# Shaping a minibinder against a PIR superfamily protein

A phenylalanine stands out from one helix of the target, a PIR superfamily protein from Plasmodiidae, and side chains from two helices of the starting binder close around it. Leucines line the surface beside it, while lysines border the site. The binder has three helices and 65 residues.

Target sequence: MSTSIEGVENNADFKLKSEINSIEKELKNWFIKRRLNMELNYSLKQLFDNYNFVGLSINKSMDLKDKMLWYDMVNGKPEVEDTLSIDAKEYKADKYCNLWNASTTVDNPCRLVGSIYFRCLKNNYKLNQLDREHKCIHSFINFNNCRKALKLQQANNIKNSIIKQTTEDTTAKALFERRSALLDMLEGER

Starting binder: MSPFSRFFSRMRGFFSRILRRMRDRLSPREREILRRLIDYARDYERGRFTAESALEFIDLFVEIF

The predicted pose of the binder on its target:
């Protein structure tokens, strides 16, 4: 003769096991995302590759001096360029143009505007720094605006990915706690 | 080896070389930012990644680069 107590406990156990299974499916998906870390890894690589002259960190033939020249140029810091010989100014201007051309791919939305700017600098290498900057001001504005917009877009994408991951991790923590409580109920801990 | 860890090892080296090679051309603020970026990159290389530090790392990177 069956008892109503056994029927109620079996139905309650089924509901508990069903909820546990649902939680475990969500936690599996979370573990896969977290272990691969795909969104964050791709966003970080995209940001740093674009700022490191897309491909500069991949192109191991470029030494630190070339990367420092790019740093100075991008940040607009004064250099002692006006003390350089004409030959040294030509070499430096040609080097910057080559660095930009070598570092950009079709994926970089600023490739064309950058090429226009660095070609202007190369064509005017004999001018002192102030006059060359004035000569090339319009191409610099276009390049710098493109570069700043790309930087902010990529930074925002990474921040959004970090916030999303944090929210997902908080939810996963709550699901782990809920799963533990449901398992205790199944074990009859009262 | 995680590509994430290797990536930050390279970035730590890059920031360190800038700080060493360009110290006299950097403002005190820029030197401090580079030191903080190096410290964050070292933590991330060692697996100590947190959301709060990552948000600041991105803001500092955008400020100087």
């Amino acid at each position: 003769m069956s008892t109503s107590i056994e029927g109620v406990e079996n139905n309650a156990d089924f509901k508990l096991k069903s909820e546990i299974n649902s939680i475990e499916k969500e936690l599996k998906n979370w573990f896969i995302k977290r272990r691969l870390n795909m969104e964050l890894n791709y966003s970080l690589k995209q940001l740093f590759d674009n700022y490191n002259f897309v491909g500069l960190s991949i192109n191991k033939s470029m030494d630190l001096k070339d990367k420092m020249l790019w740093y100075d140029m991008v940040n607009g810091k004064p250099e002692v360029e006006d003390t350089l010989s004409i030959d040294a100014k030509e070499y430096k201007a040609d080097k910057y143009c080559n660095l930009w051309n070598a570092s950009t791919t079709v994926d970089n939305p600023c490739r064309l505007v950058g090429s226009i700017y660095f070609r202007c600098l190369k064509n005017n290498y004999k001018l002192n720094q102030l006059d060359r900057e004035h000569k090339c001001i319009h191409s610099f504005i276009n390049f710098n605006n493109c570069r700043k917009a790309l930087k902010l877009q990529q930074a925002n994408n990474i921040k959004n990915s970090i916030i999303k991951q944090t929210t997902e991790d908080t939810t996963a923590k709550a699901l782990f706690e809920r799963r533990s409580a449901l398992l205790d109920m199944l074990e009859g801990e009262r | 080896m995680s590509p994430f860890s290797r990536f930050f090892s390279r970035m730590r080296g890059f920031f360190s070389r800038i700080l060493r090679r360009m110290r006299d051309r950097l403002s005190p603020r820029e030197r401090e930012i580079l030191r903080r970026l190096i410290d964050y990159a070292r933590d991330y290389e060692r697996g100590r990644f947190t959301a709060e530090s990552a948000l600041e790392f991105i803001d500092l990177f955008v400020e100087i680069f």

That phenylalanine is target F48. The binder's first helix runs past it toward target K67 and Y71, and its third reaches target K159 and I162. Each candidate is made from the baseline, the best design so far, and compared with it; edits always refer to binder residues. Every structure and every change in binding here is computed, with no measurement to confirm it.

## F49→L

Binder F49, in the loop before the third helix, rests against target L40. The predicted effect of F49→L on binding is an improvement, and the edit is kept.

The leucine touches target L40, N41 and L44, and the pose shifts, bringing binder F4 against target Y42 and K45. A smaller hydrophobic side chain probably lets this end of the binder settle more comfortably.

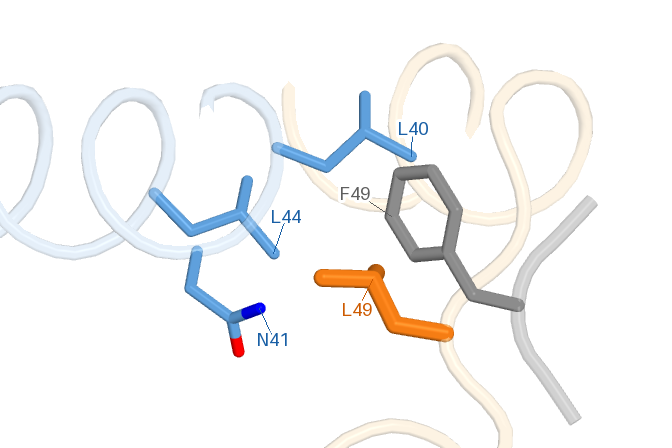
F49→L beside target L40, N41 and L44, with the old side chain gray, the new one orange and target residues blue. Here and below, any dashes link polar atoms that lie close in one sampled model; the discussion ignores those that don't recur across predictions.

## F15→V and F65→Y

In the shifted pose, binder F15 lies against target F48, and the terminal F65 against target W70. Modelled binding after these edits moves sharply downward.

The candidate has no reliable pose. Valine gives up an aromatic contact and tyrosine brings a hydroxyl to a hydrophobic one; either could be responsible.

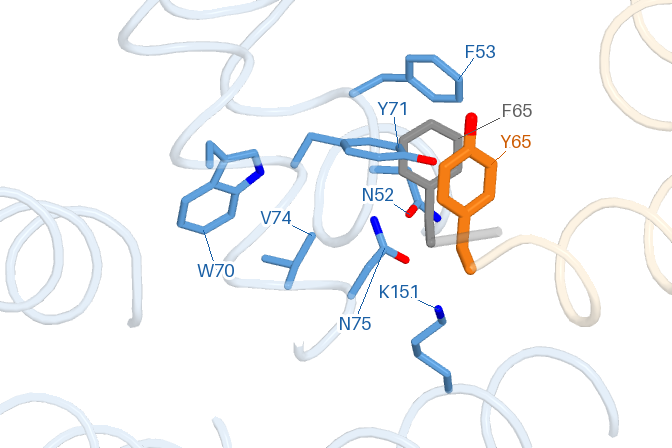
F65→Y among target F53, W70, Y71 and V74.

## R21→I and L55→E

Binder R21 touches target L64, while L55 sits against target K159 and I162. Of the baseline and this candidate, the better predicted binder is the baseline.

No dependable pose emerges. Glutamate might pair with the lysine, but it is a poor partner for isoleucine, which could explain the loss. The effect of R21→I cannot be separated out.

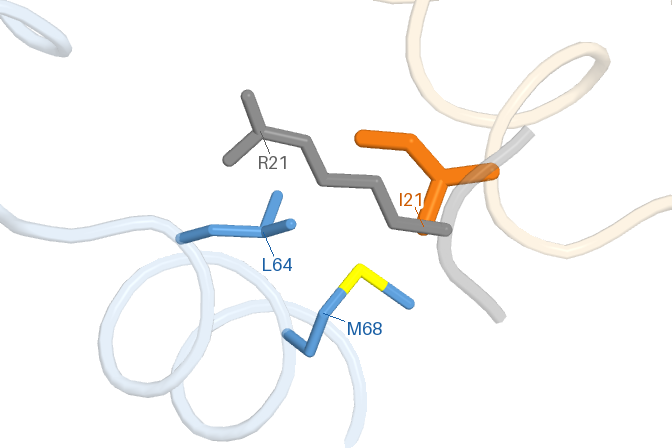
R21→I near target L64 and M68.

## I58→V

Binder I58 reaches target L44 and L47 on one helix and A155, I158 and K159 on another. The computed effect of I58→V is neutral, so isoleucine stays.

Valine holds on to target L47, A155 and K159 but falls short of L44 and I158. Apparently the extra carbon contributes little.

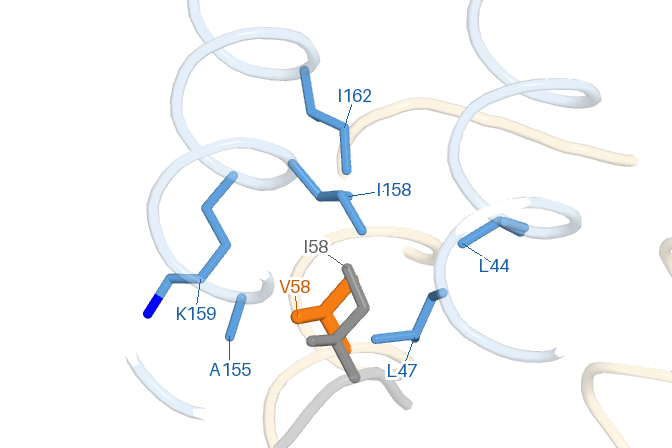
I58→V between target L44, L47, A155, I158 and K159.

## D59→L

Binder D59 forms a salt bridge with target K159. Predicted binding after D59→L moves steeply downward.

The model cannot place this candidate with confidence. Leucine cannot balance the lysine's charge, so the salt bridge is probably an important anchor for the third helix.

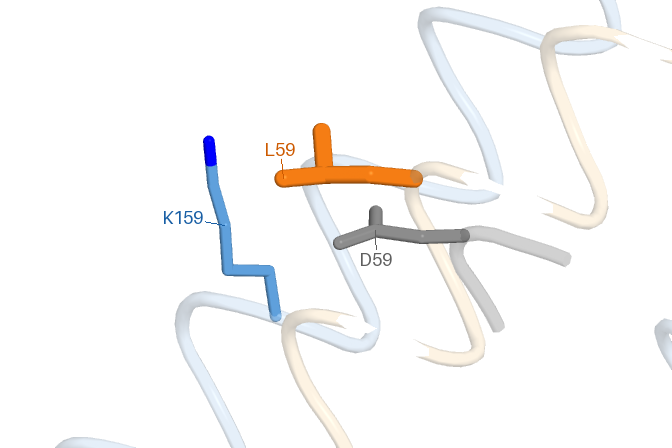
D59→L next to target K159.

## A51→I and F61→Y

Binder A51 only grazes target L40, I162 and T166, whereas F61 nestles against target L47, F48 and Y51. Between baseline and candidate, the baseline is expected to bind better.

Isoleucine makes fuller contact with target I162 and T166, but the tyrosine loses target Y51, and binder F4 leaves target K45. Crowding at 51 or a hydroxyl in hydrophobic surroundings could each carry a cost.

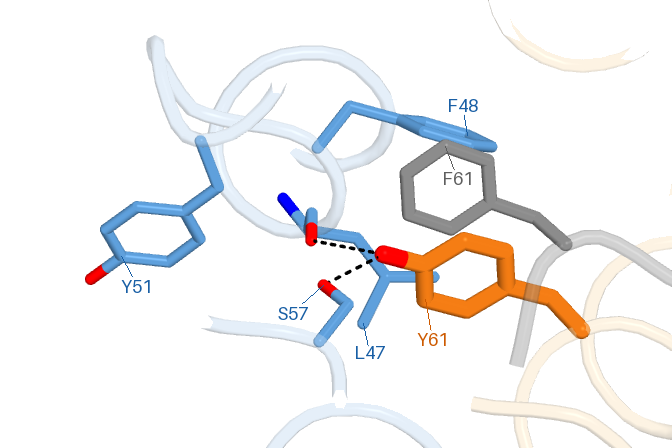
F61→Y beside target L47, F48, Y51 and S57.

## F8→W and R17→E

Binder F8 lies on target L44, and R17 just brushes target L64. The modelled effect of the pair is an improvement, and both edits enter the baseline.

Tryptophan keeps target L44, adds F48 and hydrogen-bonds to N41, something phenylalanine's ring cannot do. The glutamate settles against target L64, and binder I18 gains target Y71. In the starting design R17 sat near the like-charged target K67, so reversing its charge may help as well. Neither edit can claim the gain alone.

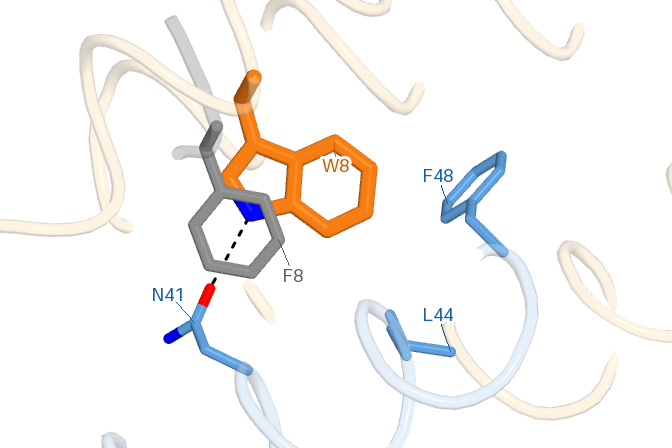
F8→W with target N41, L44 and F48.

## R10→Q

Binder R10 leans on the target's I58. Computed binding after R10→Q moves neither up nor down, and arginine is retained.

Glutamine makes only glancing contact with target I58 and N59, and the salt bridge from binder E30 to target K77 disappears. Neither interaction seems decisive.

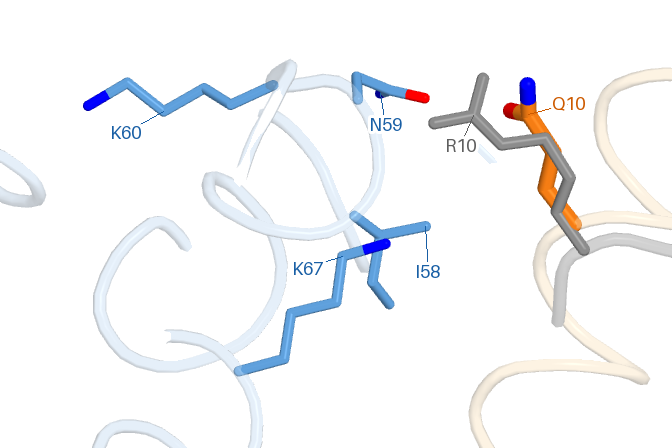
R10→Q near target I58, N59, K60 and K67.

## L49→E

Binder L49 fits against target L40, N41 and L44. Of the two designs, the baseline is by far the better predicted binder.

With glutamate there is no trustworthy pose. Holding a carboxylate between two leucines would strip it of water without offering a countercharge, which is the likely penalty.

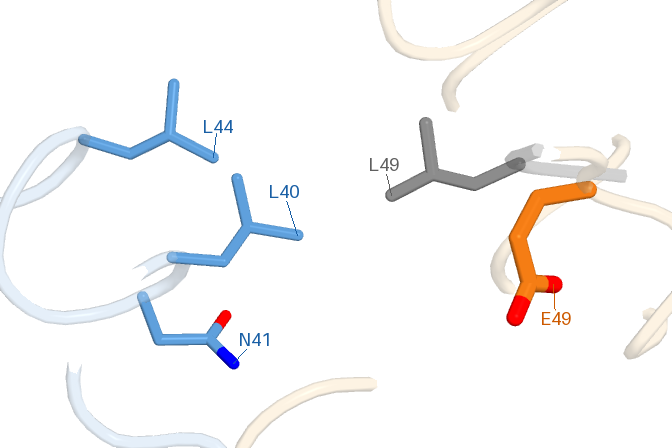
L49→E beside target L40, N41 and L44.

## R21→Y

Binder R21 now contacts target M68. The predicted effect of R21→Y is an improvement, and tyrosine is carried forward.

The ring lies against target L64. Elsewhere, binder E17 forms a salt bridge with target K67 and binder E30 a hydrogen bond with target Y71, although binder R10 approaches the like-charged target K60. An uncharged aromatic plausibly suits this hydrophobic spot among lysines better than arginine does. The earlier isoleucine came with L55→E, so it does not tell us whether a ring is required.

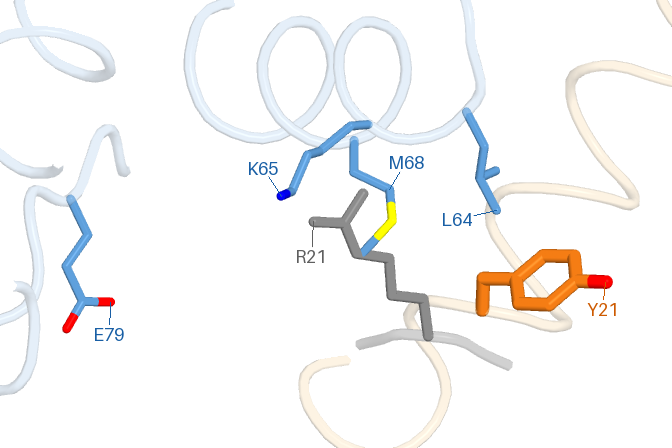
R21→Y among target L64, K65, M68 and E79.

## F4→L and Y44→W

Binder F4 covers target M38, N41 and Y42, and binder Y44 touches target L44. In the model, binding after these edits moves downward.

Leucine no longer reaches target Y42, tryptophan finds no partner beyond target L44, and binder F57 loses target L47. The missing aromatic contact or the added bulk may be the cause.

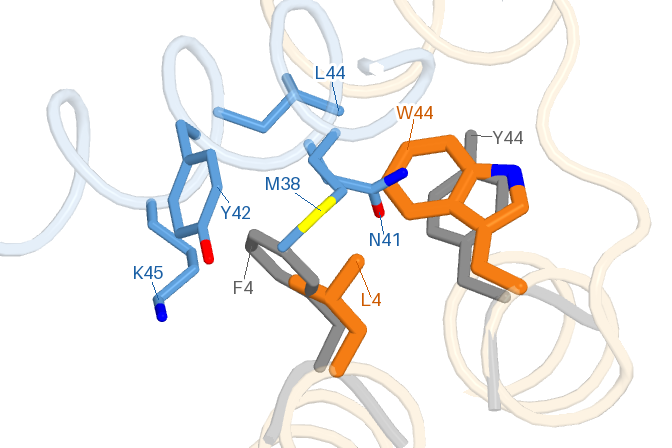
F4→L and Y44→W with target M38, N41, Y42, L44 and K45.

## F7→S and A54→K

Binder F7 lies across target K45 and F48, and A54 sits against target L44. Of baseline and candidate, the baseline is predicted to bind much better.

Serine abandons both contacts and scarcely reaches target V54. Lysine meets target L40 and I162 but brings its charge close to target R34. Binder Y44 also loses target L44, and binder L49 loses target L40. Lost ring contacts, repulsion and crowding could all contribute.

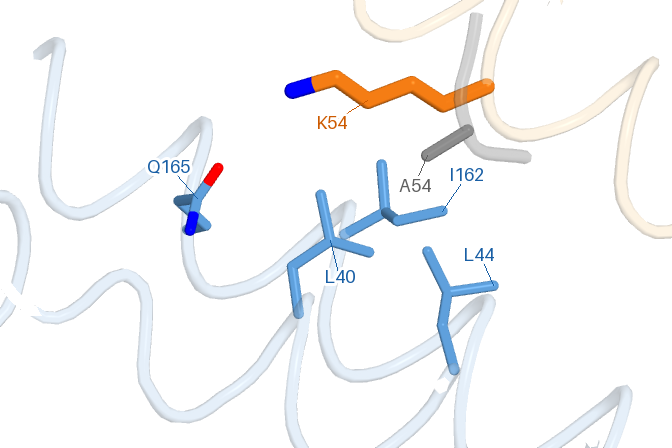
A54→K near target L40, L44, I162 and Q165.

## I64→V

Binder I64 makes only light contact with target Y71 and N75. The computed effect of I64→V is neutral, leaving the baseline unchanged.

The valine makes backbone hydrogen bonds with both residues, while binder E30 loses its hydrogen bond to target Y71. The side chain itself seems to matter little.

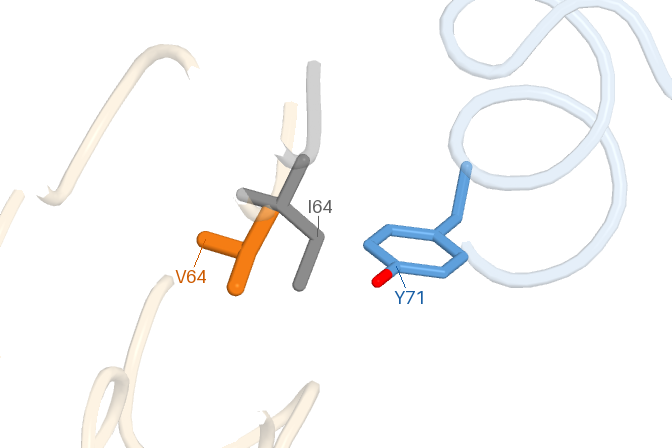
I64→V next to target Y71.

## M22→F and F61→Y

Binder M22 touches target M68 and Y71, and F61 now contacts target L47, F48, Y51 and F53. Predicted binding after this pair holds level, and neither edit is kept.

The new phenylalanine adds target K67, while the tyrosine gives up target Y51 and F53. The changes may offset each other, or both may be minor. Tyrosine at 61 is thus tolerable in this setting, though it narrows the contact in both candidates that carry it.

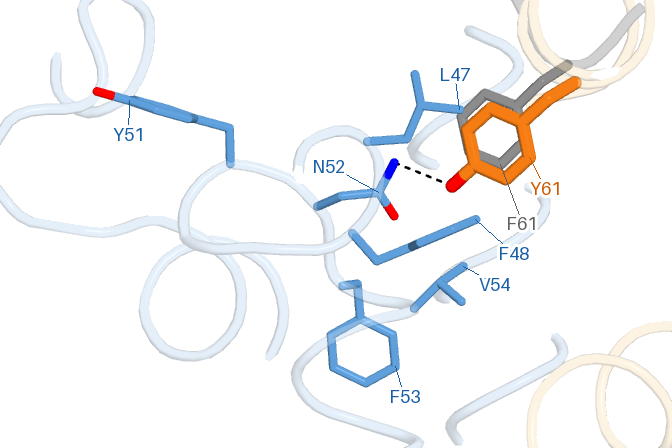
F61→Y among target L47, F48, Y51 and F53.

## M11→S and I58→L

Binder M11 contacts target F48, and binder I58 spans target L44, L47, A155, I158 and K159. Neither candidate nor baseline is the better predicted binder, so the baseline stands.

Serine still touches target F48, and leucine keeps every partner except target L44. Binder A54 gains target I162, and binder F65 gains target Y51. Position 58 appears to accept several branched hydrophobic side chains.

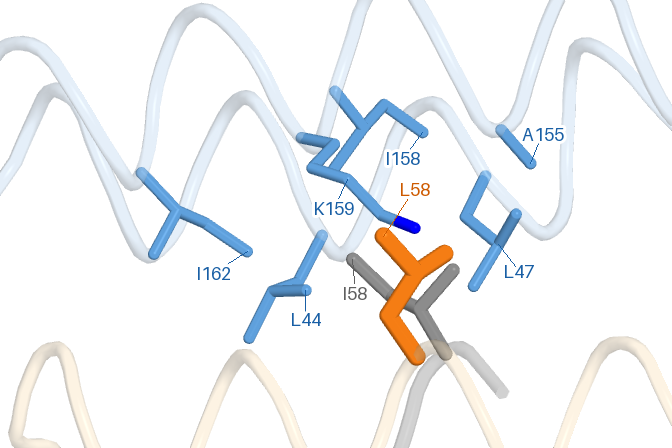
I58→L with target L44, L47, A155, I158 and K159.

## L49→Y and V62→D

Binder L49 lies against target L40, N41 and L44, while V62 makes a backbone hydrogen bond with target K151. The modelled effect of these edits is a large reduction in binding.

No convincing pose is found. Tyrosine restores the bulk whose removal helped at 49, and aspartate adds a charge and a weak helix former at 62. Either could unsettle the interface.

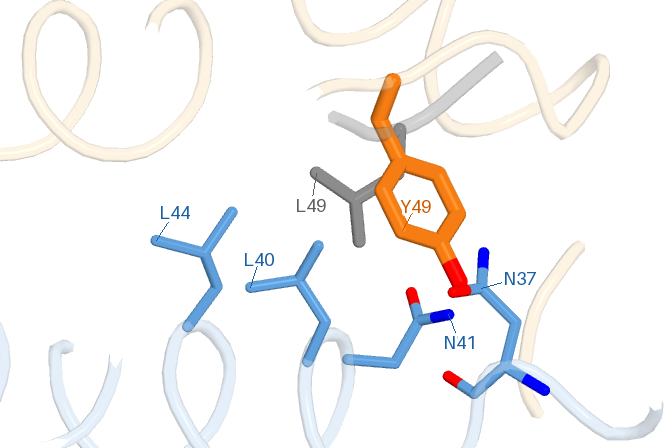
L49→Y laid onto the baseline's pose, with target N37, L40, N41 and L44.

## A54→L

Binder A54 presents its methyl group to target L44. Predicted binding after A54→L falls sharply.

Leucine touches more of the target, reaching L40, L44 and I162, but its neighbours pay: binder L49 loses target N41 and L44, and binder Y44 loses target L44. The larger side chain probably wedges the surfaces apart. The lysine tried here, alongside F7→S, came with losses at the same neighbours, which also points to size.

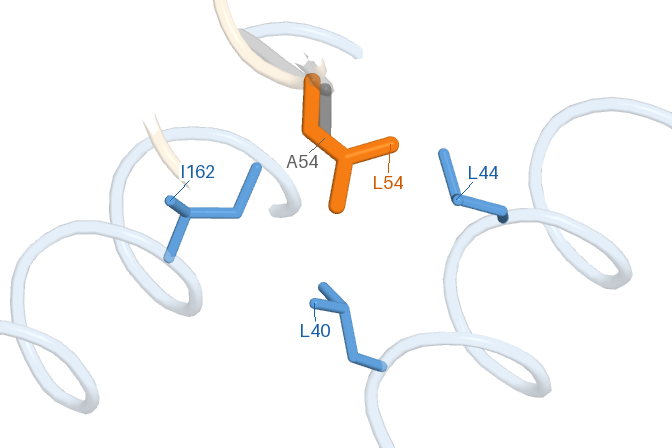
A54→L between target L40, L44 and I162.

## I58→V and V62→A

Binder I58 bridges target L44 and L47 to A155, I158 and K159, and V62 has its backbone hydrogen bond with target K151. Of the two designs, the better predicted binder is the candidate, and both edits are kept.

Valine retains target L47, A155 and K159, and alanine preserves the hydrogen bond. Along the same helix, binder A54 gains target I162, L55 gains target I163, and D59 lies closer against target K159. Smaller side chains may let the helix seat more snugly. I58→V alone was neutral on an earlier baseline, which hints at V62→A or the combination, but the alanine is never tested separately.

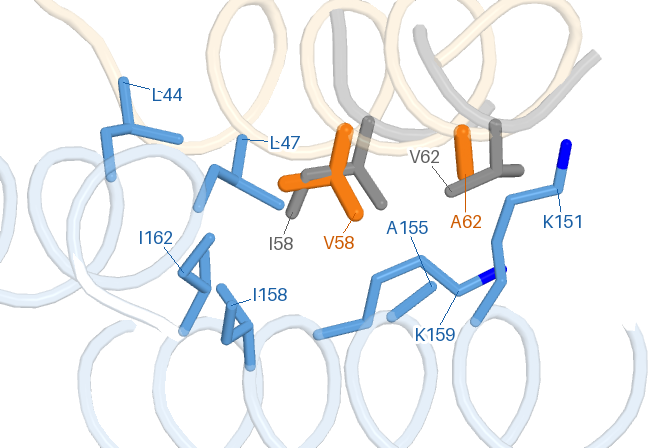
I58→V and V62→A with target L47, K151, A155, K159 and I162.

## The resulting design

The best design carries F8→W, R17→E, R21→Y, F49→L, I58→V and V62→A. It is predicted to bind far better than the starting binder, with a confidently modelled interface.

Final binder: MSPFSRFWSRMRGFFSEILRYMRDRLSPREREILRRLIDYARDYERGRLTAESALEFVDLFAEIF

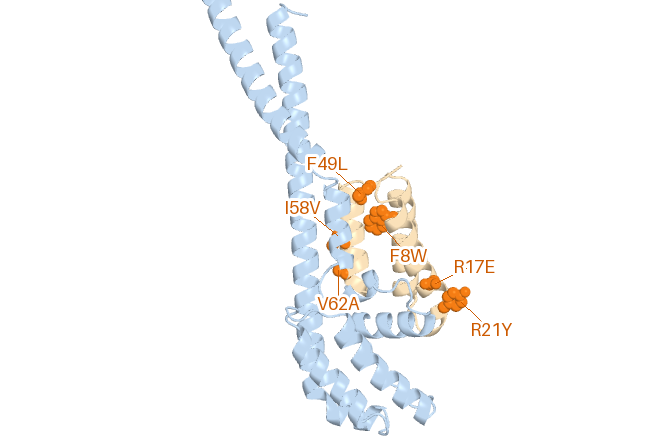
The whole final complex, with the target pale blue, the binder pale orange and the side chains that differ from the start as orange spheres.

## What this target wants

The predictions favor a hydrophobic core around target L44, L47 and F48, supplied by binder F7, W8, F15, F57 and F61, with F4 and F65 covering aromatic residues at either end. Most of these rings are edited only in pairs, so their individual worth is uncertain. Tryptophan at 8 also offers a hydrogen bond to target N41.

Near target L40 and L44, fit appears to count for more than bulk: the favored residues are leucine at binder 49 and alanine at 54. Further along the third helix, the model prefers valine at 58 together with alanine at 62, and retains leucine at 55 against target I162.

At the rim, the predictions favor acids facing lysines, above all binder D59 opposite target K159, with binder E17 opposite target K67, and a tyrosine at 21 over target L64. Binder positions 10 and 64 tolerate the conservative changes tried. The clearest things to avoid are a charge at 49, a large side chain at 54 and the loss of the acid at 59.